The binder covers a mostly helical patch of the ribonuclease VapC from Microbacteriaceae, where leucines and alanines form a nonpolar floor bordered by serines and charged residues. It is a 77-residue minibinder that meets this surface mainly with its second helix. All structures and outcomes here are model predictions, and none comes from an experiment.

Target sequence: MSVAAMEDAVLIDAATALYALSPSDPRSASCQAKLLDLASGKSRGYISTEMVQEVVFHRMRRTQNRAQSIEEGRGLIRSFTVLKFDDEVLDTSLNLIEQLPNVRGRDAVHAATALIYGIPKILSPDKDFDQIPGVTRIDPLASQDS

Starting binder: DELDEDEDELERLFEEALDELQEAIRSGSGGFSEEFMSDFFLPLLEFASALRRGDSEEVRERAERFFRLLREYRRAA

Each trial is compared with the parent sequence, meaning the best design up to that point. Mutations are always in the binder.

## Trial 1: A48→Y

Set against the parent sequence, the A48→Y variant is predicted to bind less well. A48, in helix 2, rests against target A39 and S40, whereas the tyrosine variant cannot be placed reliably on the target. The ring is probably too bulky for a spot where the chains lie so close.

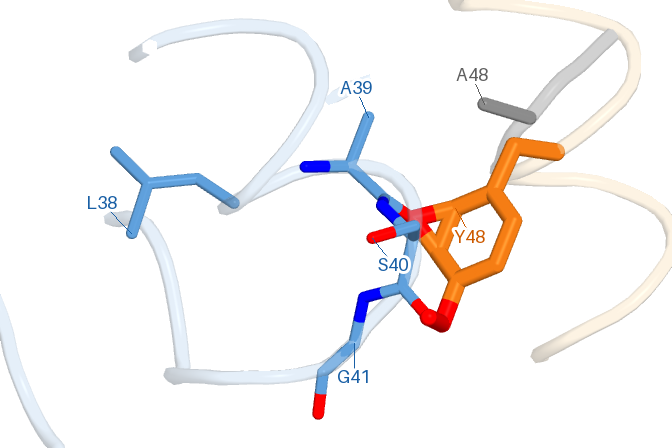
A48→Y near target A39 and S40, with the old side chain gray, the new one orange and target residues blue. In every panel, a dashed line is a polar contact in that particular model; the discussion ignores those that don't recur across predictions.

## Trial 2: S49→A

S49→A leaves predicted affinity about the same, and the parent sequence stays. Both side chains lie against target S79, so the serine hydroxyl seems to add little here.

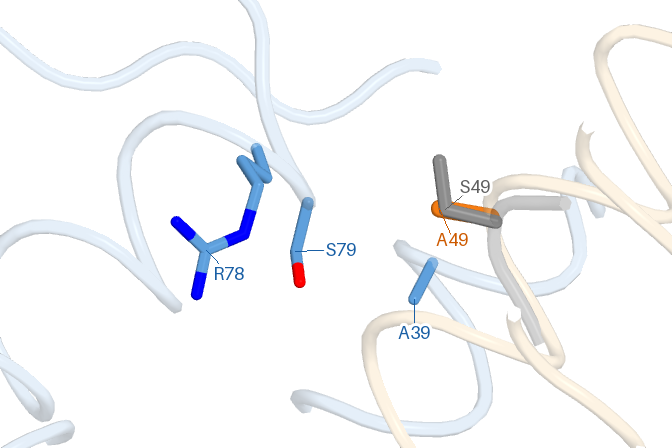
S49→A beside target R78 and S79.

## Trial 3: E46→M

With E46→M, the parent sequence is roughly matched in predicted binding and is retained. Methionine still touches target G75 but gives up glutamate's salt bridge to target R78 and backbone hydrogen bond to target S79. Binder E58 now pairs with that arginine and binder S49 bonds to its backbone, which may compensate.

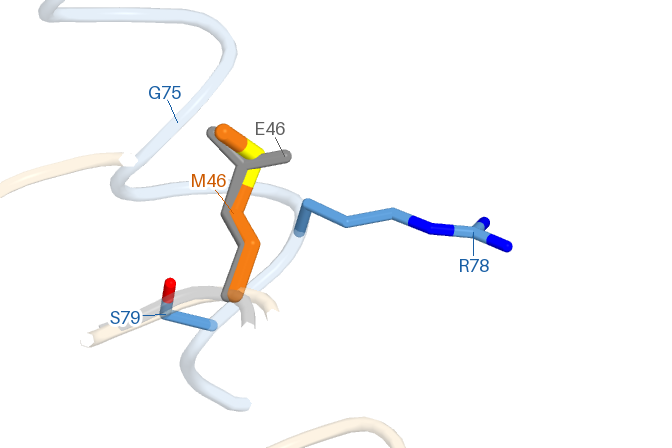
E46→M with target G75, R78 and S79.

## Trial 4: F14→Y, I25→M

The variant with F14→Y and I25→M is a better predicted binder and becomes the parent sequence. Both positions are in helix 1. Y14 grazes target S40 as well as L36, and the longer M25 settles against target Q32, which isoleucine scarcely reached. Extra coverage at the edge may help, though the two contributions cannot be separated.

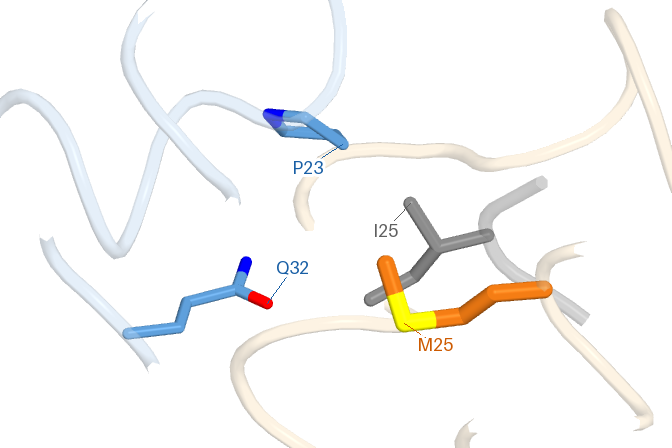
I25→M near target P23 and Q32.

## Trial 5: G30→I

For the G30→I mutant, computed binding is essentially preserved, and the mutation is not kept. Neither residue at this loop position makes lasting contact with the target. Elsewhere, binder E46 regains packing against target R78, without evident benefit.

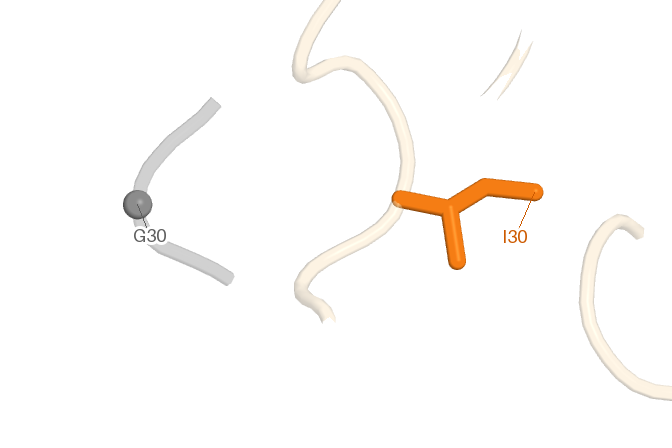
G30→I, with the old binder overlaid on the new pose and no target residue near enough to draw.

## Trial 6: F32→W, L44→K, R52→K

Compared with the parent sequence, the F32→W, L44→K, R52→K variant has far weaker predicted binding. W32 loses the loop's contact with target P23, and K44 brings a charge against nonpolar target L36, which binder F41 stops touching. K52 trades arginine's hydrogen bond to the target A39 backbone for backbone bonds at target L38, G41 and S43. Any of these changes could contribute.

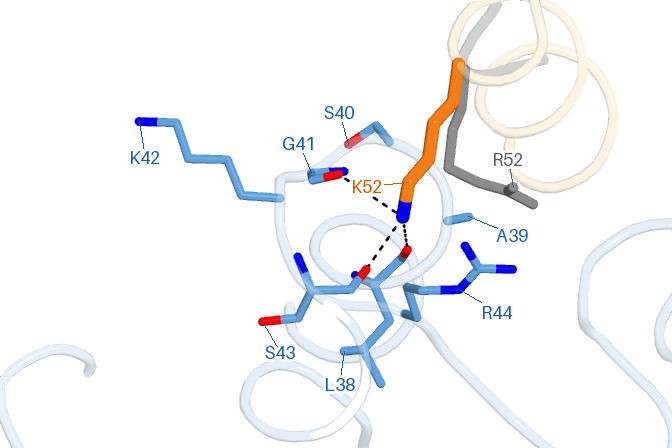
R52→K along target residues L38 to R44.

## Trial 7: E34→D

E34→D makes no clear difference to modelled affinity, so the parent sequence stands. At the start of helix 2, aspartate keeps the salt bridge to target R59, adds one to target R62, and touches target T63 instead of P23. Either acid appears to suit this basic corner.

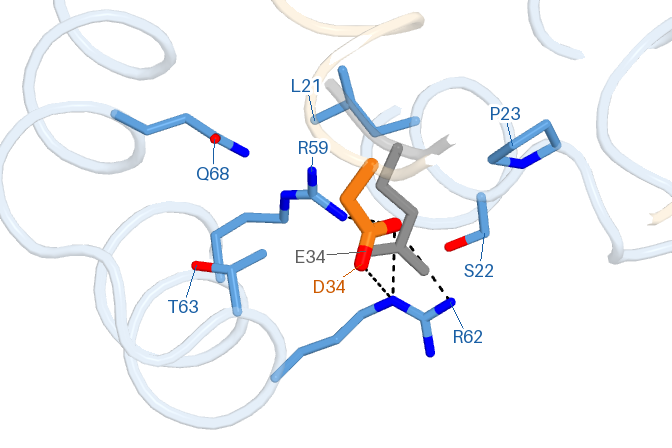
E34→D among target P23, R59, R62 and T63.

## Trial 8: E34→D, R52→L

If E34→D and R52→L go in together, the parent sequence is predicted to bind far better than the variant. D34 again pairs with target R59 and R62. L52 still lies on target S40 and G41, but its side chain cannot hydrogen-bond to the target A39 backbone. Since E34→D alone is neutral, losing the arginine is the likely cause.

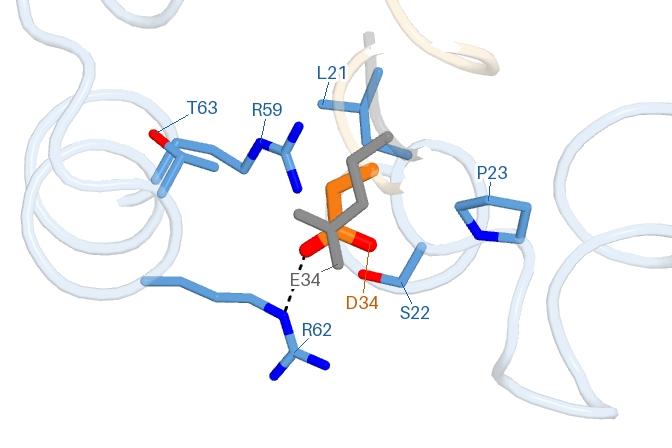
E34→D near target R59 and R62.

## Trial 9: S49→Y, R53→E, R62→Y

The variant carrying S49→Y, R53→E and R62→Y is a worse predicted binder than the parent sequence. E53 gains a salt bridge to target R44, and Y62, in helix 3, removes a positive charge near target R78. However, Y49 loses the hydrogen bond that serine makes to the target S79 backbone in this parent. Alanine was tolerated there earlier, so bulk may matter more than the lost bond.

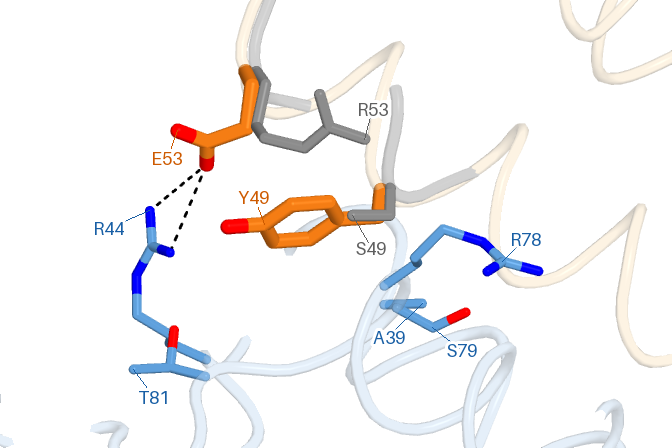
S49→Y and R53→E near target R44, R78 and S79.

## Trial 10: L44→T, L45→E

In the L44→T, L45→E mutant, predicted binding is greatly diminished. L44 normally covers target L36, while L45 sits among target L35, L36, A39, S79 and F80. The variant has no reliable docked position. Burying a carboxylate in this greasy hollow would be costly, and threonine offers less nonpolar surface than leucine.

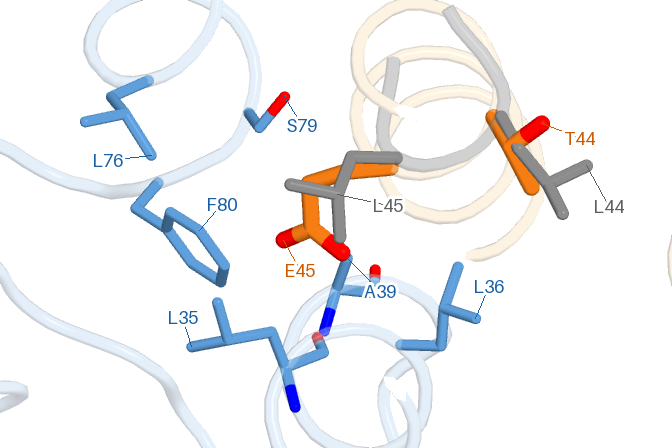
L44→T and L45→E, overlaid on the earlier design's pose near target L35, L36 and F80.

## Trial 11: E34→Q, L42→V, L44→F

Against the parent sequence, the E34→Q, L42→V, L44→F variant is computed to be far inferior. Uncharged Q34 forfeits the salt bridge to target R59, the shorter V42 no longer reaches target L21, and F44 stays on target L36. Binder F32 and M37 also leave target P23, suggesting that this end of the interface loosens.

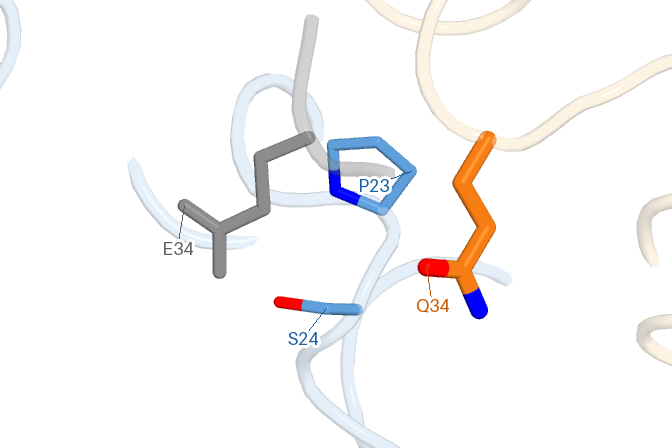
E34→Q near target P23 and S24, with the old binder overlaid on the new pose.

## Trial 12: L18→M, A48→T

Together, L18→M and A48→T sharply lower predicted affinity. Position 18, in helix 1, only brushes target L36 either way, and T48 retains alanine's neighbors, target A39 and S40. The contacts do not explain the drop, although crowding by the branched threonine would fit trial 1.

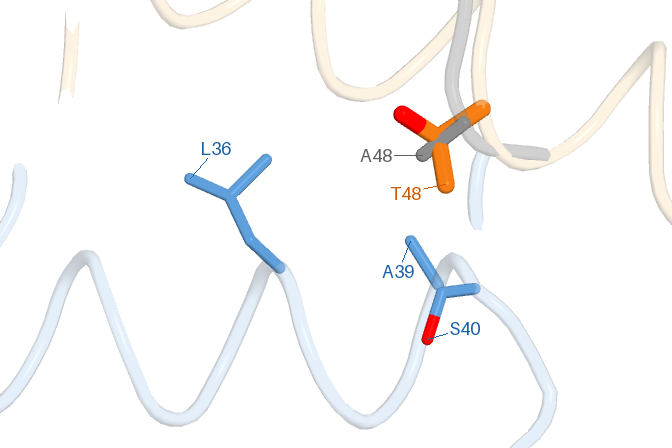
A48→T facing target L36, A39 and S40.

## Trial 13: F32→Y, E34→L, S49→T

With F32→Y, E34→L and S49→T, the parent sequence remains the better predicted binder. Y32 comes away from target P23, as tryptophan did. L34 touches that proline but cannot pair with target R59, and T49 loses the hydrogen bond to the target S79 backbone. Each loss is a plausible contributor.

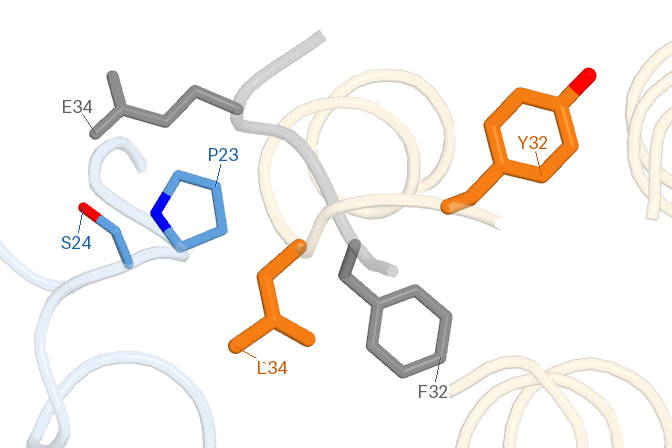
F32→Y and E34→L near target P23 and S24, with the old binder overlaid on the new pose.

## Trial 14: M37→V, S38→T, L42→M

The M37→V, S38→T, L42→M variant is predicted to bind better and becomes the parent sequence. V37 keeps target P23 while exchanging target Q32 for L21, and T38 hydrogen-bonds to target Q68. Flexible M42 holds target L21 and E72 and extends to G75 and L76. The group seems to fill the nonpolar floor more fully, though no single mutation can be credited.

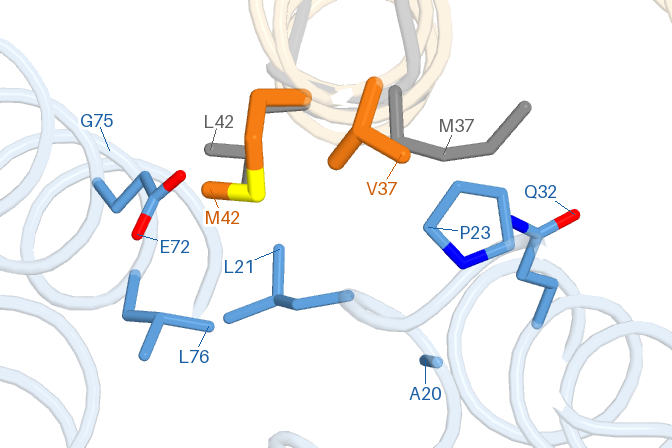
M37→V and L42→M among target L21, P23, E72, G75 and L76.

## Trial 15: Y14→F, L45→M

For the Y14→F, L45→M mutant, modelled binding is much reduced. F14 still meets target S40, and M45 touches the same residues as leucine, including target L35, L36 and F80. The contacts offer no explanation, but leucine's shape or the tyrosine hydroxyl may matter.

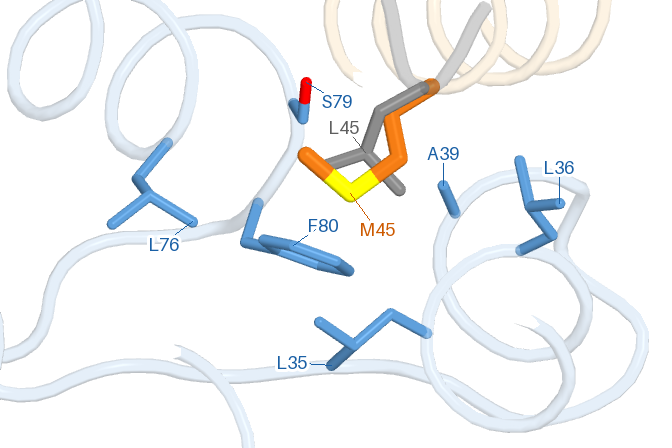
L45→M amid target L35, L36, A39 and F80.

## Trial 16: G30→I

Set against the current parent sequence, G30→I gives superior predicted binding and is carried forward. I30 still has no persistent target contact, and binder M25 leaves target Q32, so contacts do not account for the gain. Replacing glycine may restrain the loop, but the same mutation was neutral in trial 5, so any such effect would depend on the surrounding sequence.

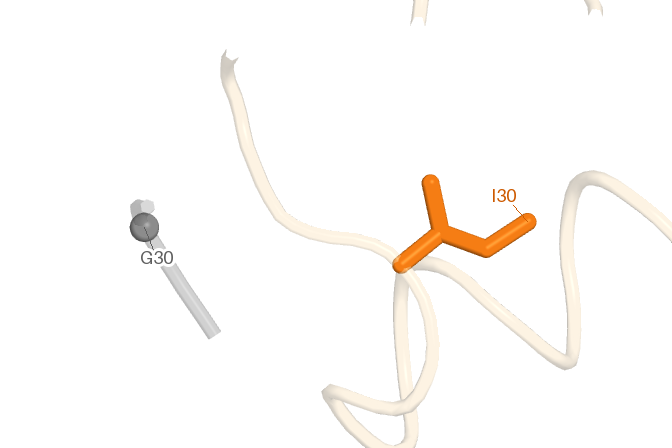
G30→I, with the old binder superimposed on the new pose and no target residue close enough to show.

## Trial 17: S33→R, L44→Y, E46→L

The combination of S33→R, L44→Y and E46→L lowers computed affinity steeply. R33, in the loop, only skims target P23, as serine did. Y44 puts a larger, partly polar ring on target L36. L46 loses the salt bridge to target R78, which binder E58 takes up. A similar exchange was harmless in trial 3, casting some suspicion on the other two mutations.

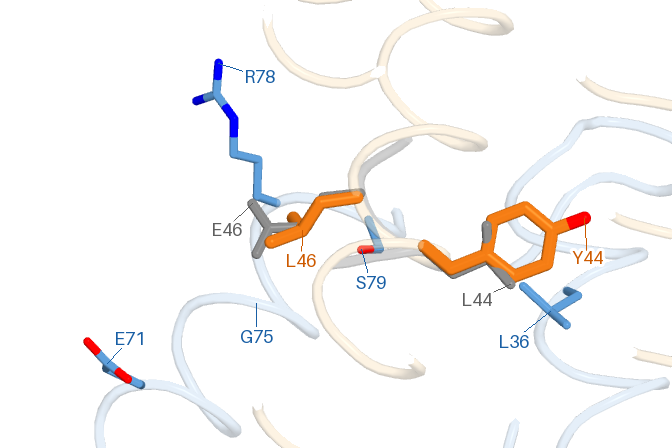
L44→Y and E46→L near target L36, G75 and R78.

## Trial 18: V37→R, F41→L, A48→V

With V37→R, F41→L and A48→V, the parent sequence is by far the better predicted binder. R37 loses target L21, the smaller L41 loses target L35 and L36, and V48 adds bulk against target A39 and S40. The binder shifts, breaking the salt bridge between its E34 and target R59. Underfilling one spot while crowding another could explain the movement.

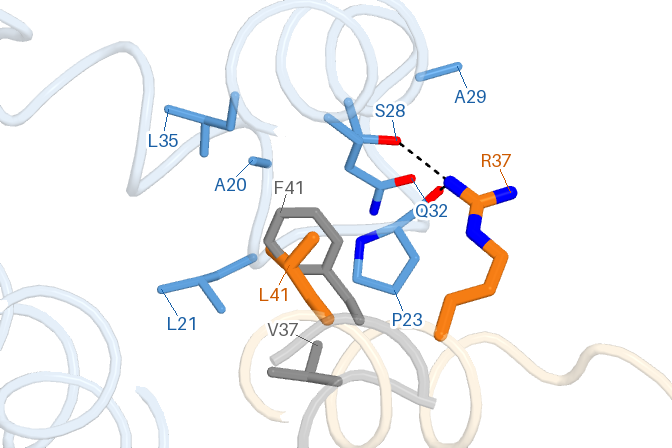
V37→R and F41→L near target A20, L21, P23, Q32 and L35.

## Final design

The best design comes from trial 16 and carries F14→Y, I25→M, G30→I, M37→V, S38→T and L42→M. It is predicted to bind far better than the starting binder, with a confidently modelled interface.

Final sequence: DELDEDEDELERLYEEALDELQEAMRSGSIGFSEEFVTDFFMPLLEFASALRRGDSEEVRERAERFFRLLREYRRAA

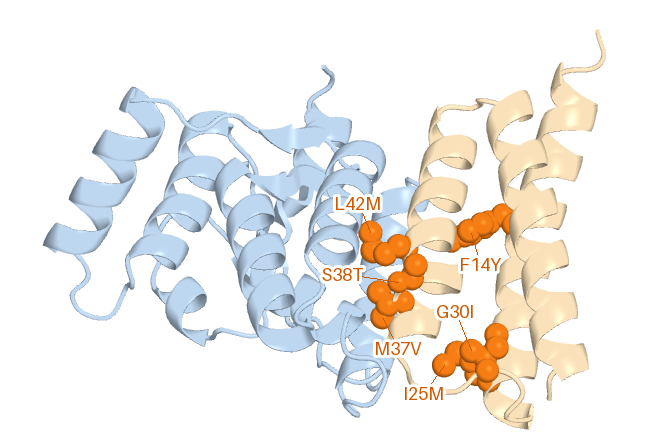
The final complex, with the target pale blue, the binder pale orange and side chains that differ from the start as orange spheres.

## What the target wants

The predictions favor a nonpolar face on binder helix 2: F41 spanning target A20, L21, Q32, L35 and L36, L44 on target L36, and L45 in the hollow by target F80. Binder V37 and M42 cover target L21, while binder F32 and F36 meet target P23. Every variant altering binder F32, F41, L44 or L45 fares worse, though always with other mutations present.

At the rim, the predictions favor an acid at binder position 34 for target R59, an arginine at 52 for the backbone around target A39, alanine at 48 and a small residue at 49. Binder position 46 tolerates methionine as well as glutamate. The changes they disfavor are charge on the nonpolar floor, shorter side chains over it, and added bulk opposite target A39 and S40.